Biochemist: The target is a DUF664 domain-containing protein from Bacillaceae.

Its sequence: MNMYCQSAFHQLEVVIASLSEIIGQLTEEDMQLRPTRGKYSIGELLAHIATIPAADGYITEGASKEKMERFYETVNMKSKDEILDHLFHNFAQLKAQFEYYTEEELQEETTSWWDVRYTRYEWLVQIVAHMYHHRGQLQAMLVHSYNKDLEVLLFE

The starting antibody Fv: VH: DVQLVESGGGLVQPGGSRKLSCSASGFTFSKDEMHWVRQAPEKGLEWVAYISNTGLITYYADTVKGRFTISRDDPKNTLFLQMTSLRSEDTAMYYCVREGFDDDGIPVLFWGQGTTLTVSS VL: DIVMTQATSSVPVTPGESVSISCRSSKSLTAIVKQSFLYWFLQRPGQSPQLLIYRASNRGSGVPDRFSGSGSGTAFTLTISRLEAEDVGVYYCMQSLSVPYTFGAGTKLELK

The predicted pose of the binder on its target:
């Protein structure tokens, strides 16, 4: 894996380690908290986050809308422990995927089913941004809607 | 040449504690993922613990979760396994395993020589 | 956890013959990029395991060409052509698609 991908995966490890600590401090009852009607609960957001490394790995390979719909139909996370297990396993699979790519393959463009065209490397940068976006969302929900300051280090 | 040398085994009573060490040389330790794998007498191989190259991600087999802690000291090229609340079932040869790439970029899973832990009264 | 199954526990062998060892996984080991995350190890008597095959079909460094791996998805085979006396020991398959990494129970090759 080249040094640019290594740095991106280091930042993904930072976000995953902090999310794991956050999840470890939440109760199963906390998972049901929903700050805004019709939007994610804490648990729903966490399940979405845990899915991102797998879903965006498929997107990096140009997965069709139909492939993505079938993938999402298989996703079922009911507990904190299931969310943590999926988060870790999906991250490990994404890391293995990028270890496989050659430098030339990283520079090749793939097109998402909604017509966005990025190099595979830019998809990785997007995945980092996507994970941090939702960690920020989660933190804001916990702190500002529920006064839950969990004292988790968000950065090294 | 790549070397992984485990130490710290021996005889321990049930409920006791022990810290295993693995000294690494011949490769860039900080770039590689590390594992502990054990083999009970006359049994197969059982994966025990994982630690990422950054040290930020760890994972444990259900049989040891809560009792064992994997850690690494990259400046000293050393991997550790801290074991507590030891049981007779923990009796095994413990292997340090490097997961990484050789100088040619080929994936490797390289095993140390092992250290024997015996948990017995 | 992904369960790895080696249905055959022991195979008596004679030097010079060809032998195949099977391994099955409870889940496809093929990643998105069409690589199978399966490894084969040999543990000779009194020794630690050594890598034979990585990613289902690639020989590890220094591994003789009489060892070959095949298969994909959930079914894998290690084949040893022109078996030598030094090839006796226990052969393990392992998946590395996800942690926890899991092993088959092993297939022991013994001289008749």
């Amino acid at each position: 894996m080249n040094m640019y991908c290594q740095s991106a995966f280091h930042q993904l490890e930072v976000v995953i380690a902090s999310l794991s600590e956050i999840i470890g401090q939440l109760t199963e009852e906390d998972m049901q908290l929903r700050p805004t009607r019709g939007k994610y609960s804490i648990g729903e957001l966490l399940a979405h986050i845990a899915t991102i490394p797998a879903a965006d790995g498929y997107i990096t390979e140009g997965a069709s809308k139909e492939k993505m719909e079938r993938f999402y139909e298989t996703v079922n996370m009911k507990s904190k422990d299931e969310i943590l297990d999926h988060l870790f396993h999906n991250f490990a699979q994404l890391k293995a995927q990028f270890e496989y790519y050659t430098e030339e393959e990283l520079q090749e463009e793939t097109t998402s089913w909604w017509d966005v065209r990025y190099t595979r490397y830019e998809w990785l940068v997007q995945i980092v941004a996507h994970m941090y976006h939702h960690r920020g969302q989660l933190q804001a929900m916990l702190v500002h809607s529920y006064n839950k300051d969990l004292e988790v280090l968000l950065f090294e | 040449d790549v070397q992984l040398v485990e130490s710290g085994g021996g005889l321990v009573q049930p409920g006791g504690s022990r810290k295993l060490s693995c000294s690494a040389s011949g490769f860039t330790f900080s770039k590689d993922e590390m594992h502990w794998v054990r083999q009970a007498p006359e049994k197969g191989l059982e994966w025990v613990a994982y630690i990422s190259n950054t040290g930020l991600i760890t994972y444990y087999a259900d049989t040891v979760k809560g009792r064992f802690t994997i850690s690494r000291d990259d400046p000293k090229n050393t991997l550790f396994l801290q074991m507590t609340s030891l049981r007779s079932e923990d009796t095994a040869m413990y292997y340090c395993v490097r997961e990484g790439f050789d100088d040619d970029g080929i994936p490797v899973l390289f095993w140390g020589q092992g250290t024997t832990l015996t948990v017995s009264s | 956890d992904i369960v790895m199954t080696q249905a055959t526990s022991s195979v008596p062998v004679t030097p010079g013959e060809s032998v195949s060892i099977s391994c099955r996984s409870s889940k496809s080991l093929t990643a998105i990029v069409k690589q199978s995350f399966l490894y084969w190890f040999l543990q000779r008597p009194g020794q630690s395991p050594q890598l034979l095959i990585y990613r289902a079909s690639n020989r590890g460094s220094g591994v003789p060409d009489r060892f070959s791996g095949s298969g994909s998805g959930t079914a894998f085979t290690l084949t040893i052509s022109r078996l030598e006396a030094e090839d006796v020991g226990v052969y393990y398959c392992m998946q590395s698609l996800s942690v926890p990494y899991t092993f088959g129970a092993g297939t022991k090759l013994e001289l008749k």

Structural biologist: Every structure and outcome here comes from computational prediction, with no assay behind it.

Biochemist: Numbering sequentially along each chain, heavy (HC) and light (LC), what do HC N53F and T54V do together in CDR-H2?

Structural biologist: Predicted binding is far weaker. HC N53 originally hydrogen-bonds to target K95, while HC T54 rests against target H10 and E13 and hydrogen-bonds to the latter. The variant docks differently, with HC F53 against target Y58 and F71, and HC V54 touching Y58 and making a backbone hydrogen bond to K67. Losing polar anchors probably undoes the original pose, though neither substitution can be blamed alone. The starting design stays.

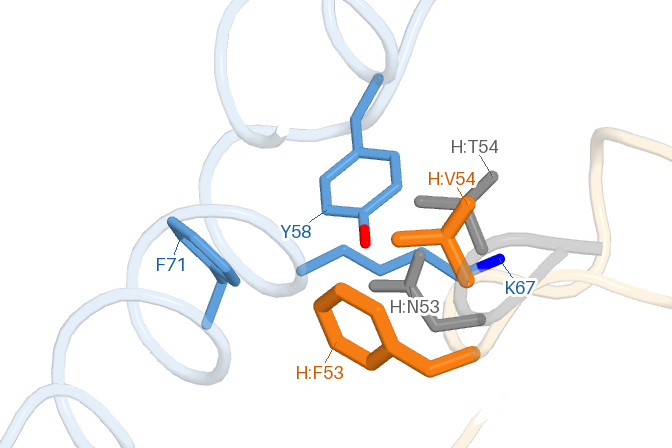
HC N53F and T54V near target Y58, K67 and F71, with the old binder overlaid on the new pose, old side chains gray, new ones orange and target residues blue. Throughout, dashed lines are the polar contacts of just the one model drawn; the text goes by what most predictions agree on, which may be fewer bonds.

Biochemist: What about HC Y59N in the same loop?

Structural biologist: It is predicted to be very harmful. The tyrosine hydrogen-bonds to target D85 and lies against F88, whereas the variant cannot be placed reliably on the target. Asparagine is presumably too short to do both jobs, so tyrosine stays.

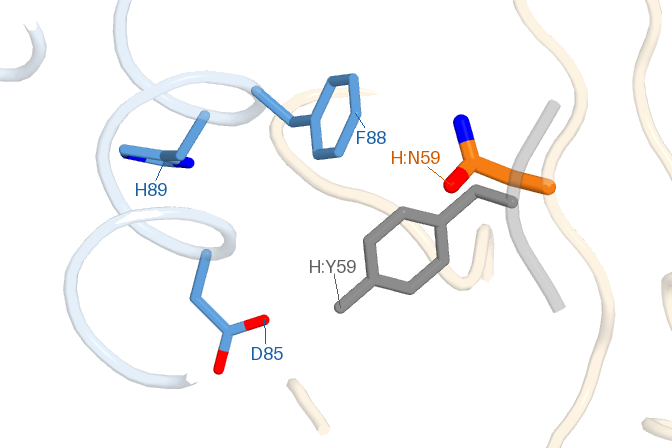
HC Y59N with target D85, F88 and H89.

Biochemist: And HC T54H combined with I57L, both in CDR-H2?

Structural biologist: The predicted effect is positive, making this the best design so far. HC H54 still sits against target H10 and E13, and here hydrogen-bonds to both. HC L57 keeps the isoleucine's contacts with target E13, I16 and A17, but trades F88 for F91. Either the added polar contact or a better hydrophobic fit could explain the gain, and both substitutions carry forward.

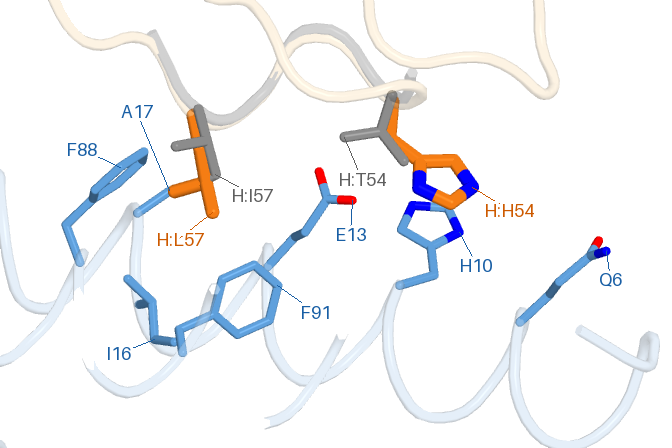
HC T54H and I57L with target H10, E13, I16, A17, F88 and F91.

Biochemist: How does LC S98A in CDR-L3 compare with that design?

Structural biologist: It is predicted to be harmless, but brings no gain. Serine leans on target H89, while alanine only grazes it. That suggests the hydroxyl contributes little. Serine is retained.

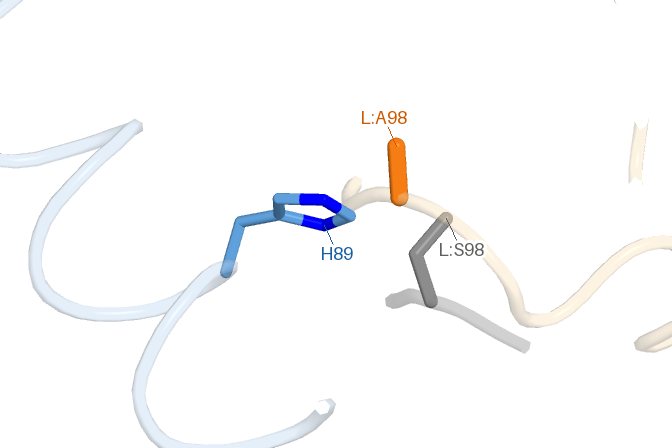
LC S98A beside target H89.

Biochemist: What happens with HC S52H in CDR-H2 plus LC L97I in CDR-L3?

Structural biologist: Predicted affinity falls sharply, and neither is kept. Beforehand, HC S52 hydrogen-bonds to target E13 and LC L97 just reaches target Q93. Afterwards, there is no trustworthy pose to inspect. A histidine ring may not fit where the small serine meets the glutamate, but this pair cannot tell us which substitution is responsible.

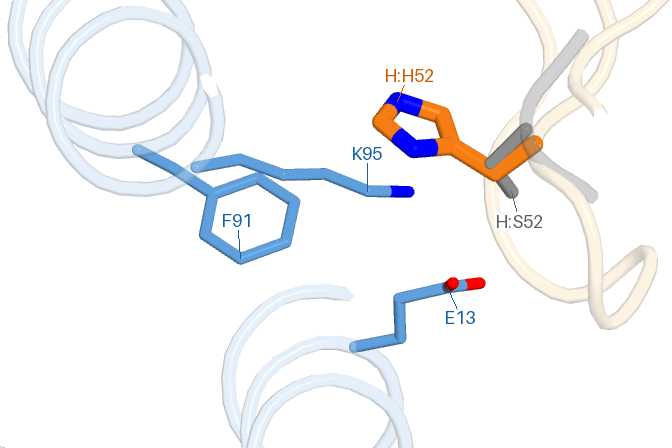
HC S52H with target E13, F91 and K95.

Biochemist: And LC L97Y on its own?

Structural biologist: That is predicted to be helpful. Where leucine hardly meets target Q93, tyrosine lies against both H89 and Q93, and a backbone hydrogen bond forms with Q93. The larger aromatic side chain seems to cover helix surface that leucine leaves unused. It joins the best design so far.

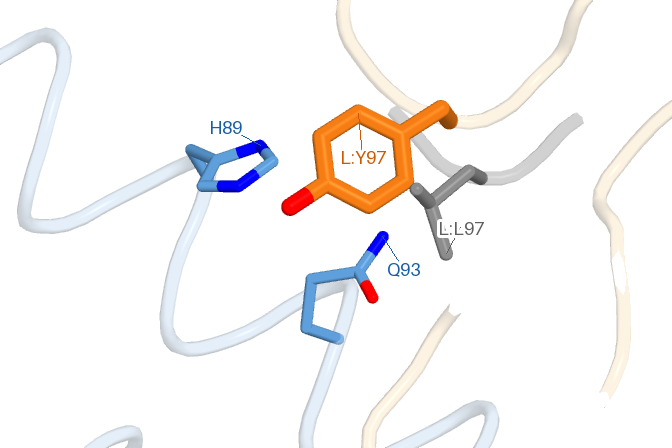
LC L97Y with target H89 and Q93.

Biochemist: Back in CDR-H2, what does HC L56F do?

Structural biologist: The variant scores far below the best design so far. Leucine contacts target E13 and V14, and phenylalanine keeps both while also reaching E156. The ring may crowd the site or sit unfavorably beside that acidic residue. An extra contact need not be a useful one, and leucine stays.

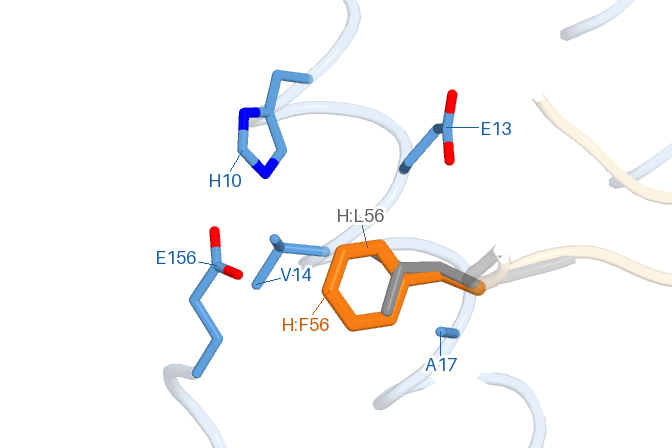
HC L56F with target E13, V14 and E156.

Biochemist: What about HC H54Q?

Structural biologist: The predicted effect is negative, so histidine remains. In the current model, HC H54 rests on target H10 and E13 without the hydrogen bonds seen earlier, and glutamine touches the same pair. The contacts do not explain the drop, although a flexible glutamine may cost more to hold in place than histidine or the original threonine.

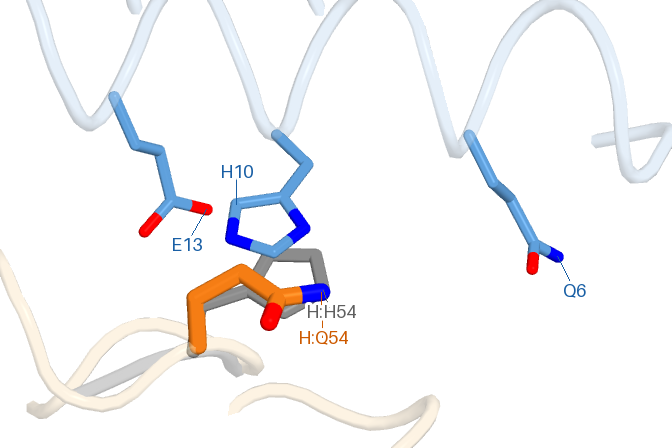
HC H54Q with target Q6, H10 and E13.

Biochemist: How does HC L56I fare?

Structural biologist: Predicted binding is weaker, and leucine is again retained. Both isomers contact target E13 and V14, so the difference probably lies in shape, since isoleucine branches closer to the backbone. Together with the phenylalanine variant, this suggests that being hydrophobic is not enough at this position.

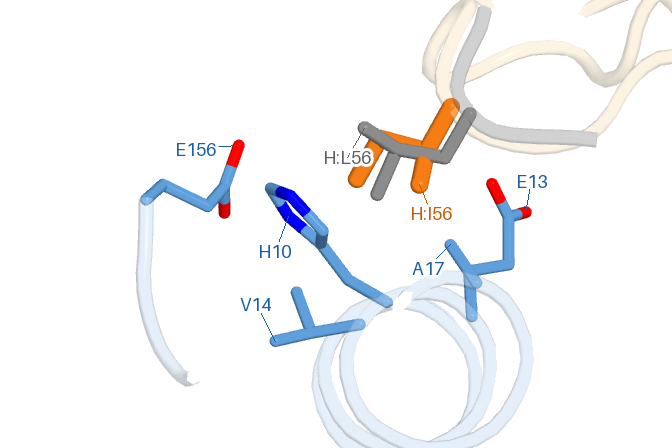
HC L56I with target E13, V14 and their neighbors.

Biochemist: What does LC A31G do in CDR-L1?

Structural biologist: Predicted affinity rises, and glycine is carried forward. Alanine and glycine both merely brush target Q93, so the contact changes lie elsewhere. LC R55 in CDR-L2 gains a contact with target Y100, while LC V33 loses one with target Q97. Glycine permits more backbone conformations, which may let the light-chain loops settle more favorably.

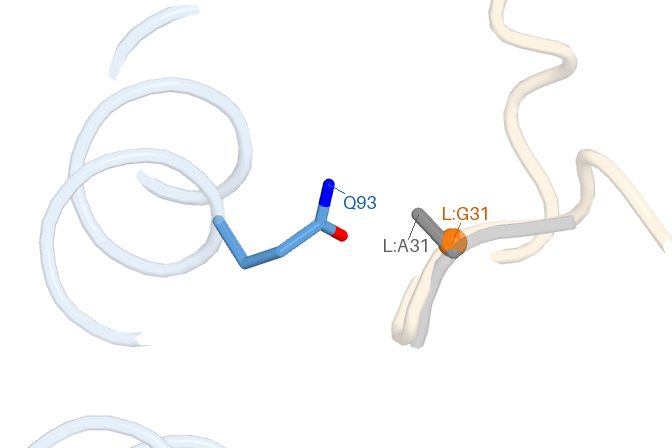
LC A31G beside target Q93.

Biochemist: And HC H54T, which restores the starting residue?

Structural biologist: Predicted binding is essentially unchanged, and histidine stays. Threonine contacts target H10 and E13 as histidine does, and adds a hydrogen bond to E13. Either residue serves in this background. That hints that HC I57L supplied the earlier joint gain, though the light chain has changed since then.

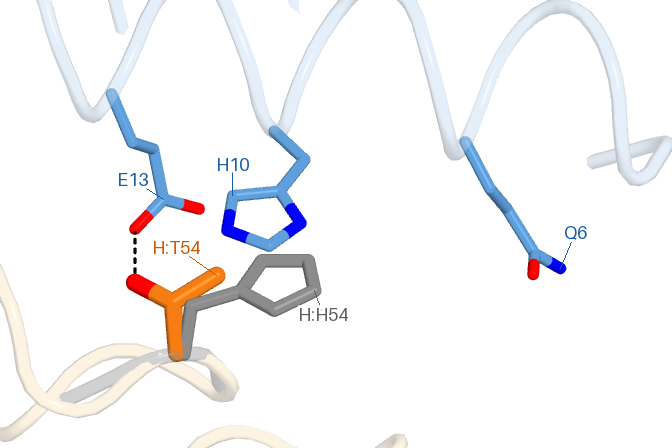
HC H54T with target Q6, H10 and E13.

Biochemist: What about HC E33D in CDR-H1?

Structural biologist: The predicted effect is neutral. Both acids form a salt bridge with target K95, perhaps because the long, flexible lysine can adjust to the shorter aspartate. Glutamate is kept.

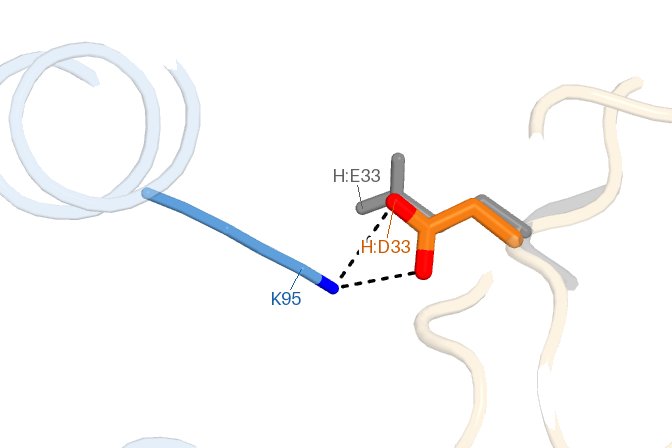
HC E33D beside target K95.

Biochemist: How does HC L57Y turn out?

Structural biologist: It is predicted to be strongly harmful. Leucine nestles among target E13, I16, A17 and F91, but tyrosine ends up only skimming D85. The pose shifts, and LC Q35 and R55 both lose contact with target Y100. The largely nonpolar patch probably cannot accommodate a bulky ring with a hydroxyl, so the disturbance spreads to the other chain. Leucine remains.

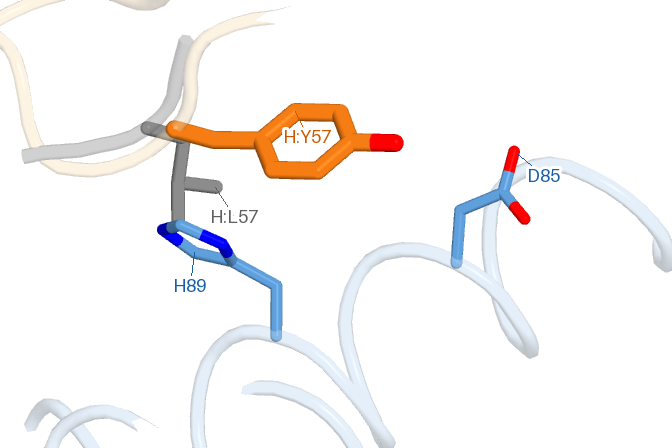
HC L57Y near target D85 and H89, with the old binder overlaid on the new pose.

Biochemist: And LC S98H?

Structural biologist: It scores about level with the best design so far. Serine by now makes only glancing contact with target H89, whereas histidine rests against it and hydrogen-bonds to target D85. However, HC Y59 loses its own hydrogen bond to D85. The gain and loss plausibly cancel, and serine stays.

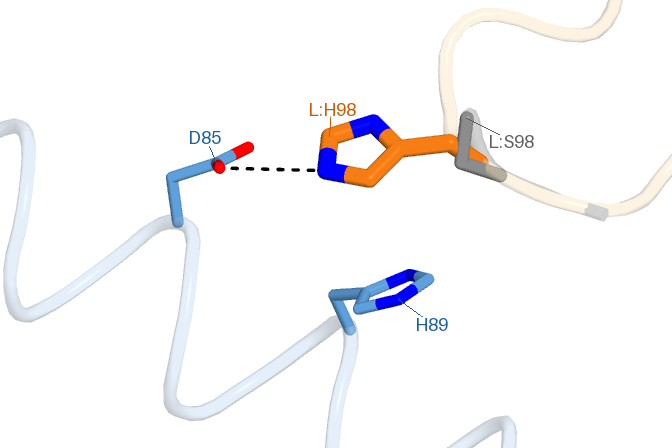
LC S98H with target D85 and H89.

Biochemist: Which design is best overall?

Structural biologist: The one carrying HC T54H and I57L with LC A31G and L97Y. It scores far above the starting design, and its interface is predicted with confidence.

Its sequence: VH: DVQLVESGGGLVQPGGSRKLSCSASGFTFSKDEMHWVRQAPEKGLEWVAYISNHGLLTYYADTVKGRFTISRDDPKNTLFLQMTSLRSEDTAMYYCVREGFDDDGIPVLFWGQGTTLTVSS VL: DIVMTQATSSVPVTPGESVSISCRSSKSLTGIVKQSFLYWFLQRPGQSPQLLIYRASNRGSGVPDRFSGSGSGTAFTLTISRLEAEDVGVYYCMQSYSVPYTFGAGTKLELK

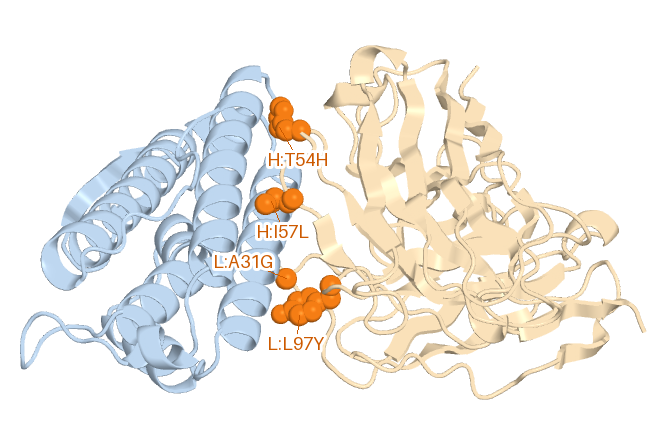
The whole final complex, with the target pale blue, the binder pale orange and side chains that differ from the start as orange spheres.

Biochemist: So what does this target want from a binder?

Structural biologist: The predictions favor a closely fitted CDR-H2, with leucine at HC 56 against target E13 and V14, and another at HC 57 against I16, A17 and F91. Tyrosine at HC 59 spans target D85 and F88. Polar anchors surround these residues: HC S52 bonds to target E13, while HC N53 and either acid at HC 33 hold target K95. Histidine or threonine suits HC 54.

On the light chain, they favor tyrosine at LC 97 against target H89 and Q93, and glycine at LC 31. Serine, alanine and histidine all serve at LC 98. LC I32, V33, Q35, F37 and R55 cover the target surface around E61, A96 and Y100, and HC F101 meets target E99, though no variant tests those positions.

The predictions argue against phenylalanine or isoleucine at HC 56, tyrosine at HC 57, glutamine at HC 54 and asparagine at HC 59. Putting bulky rings at HC 52 or 53 also looks risky, although that evidence comes only from paired substitutions.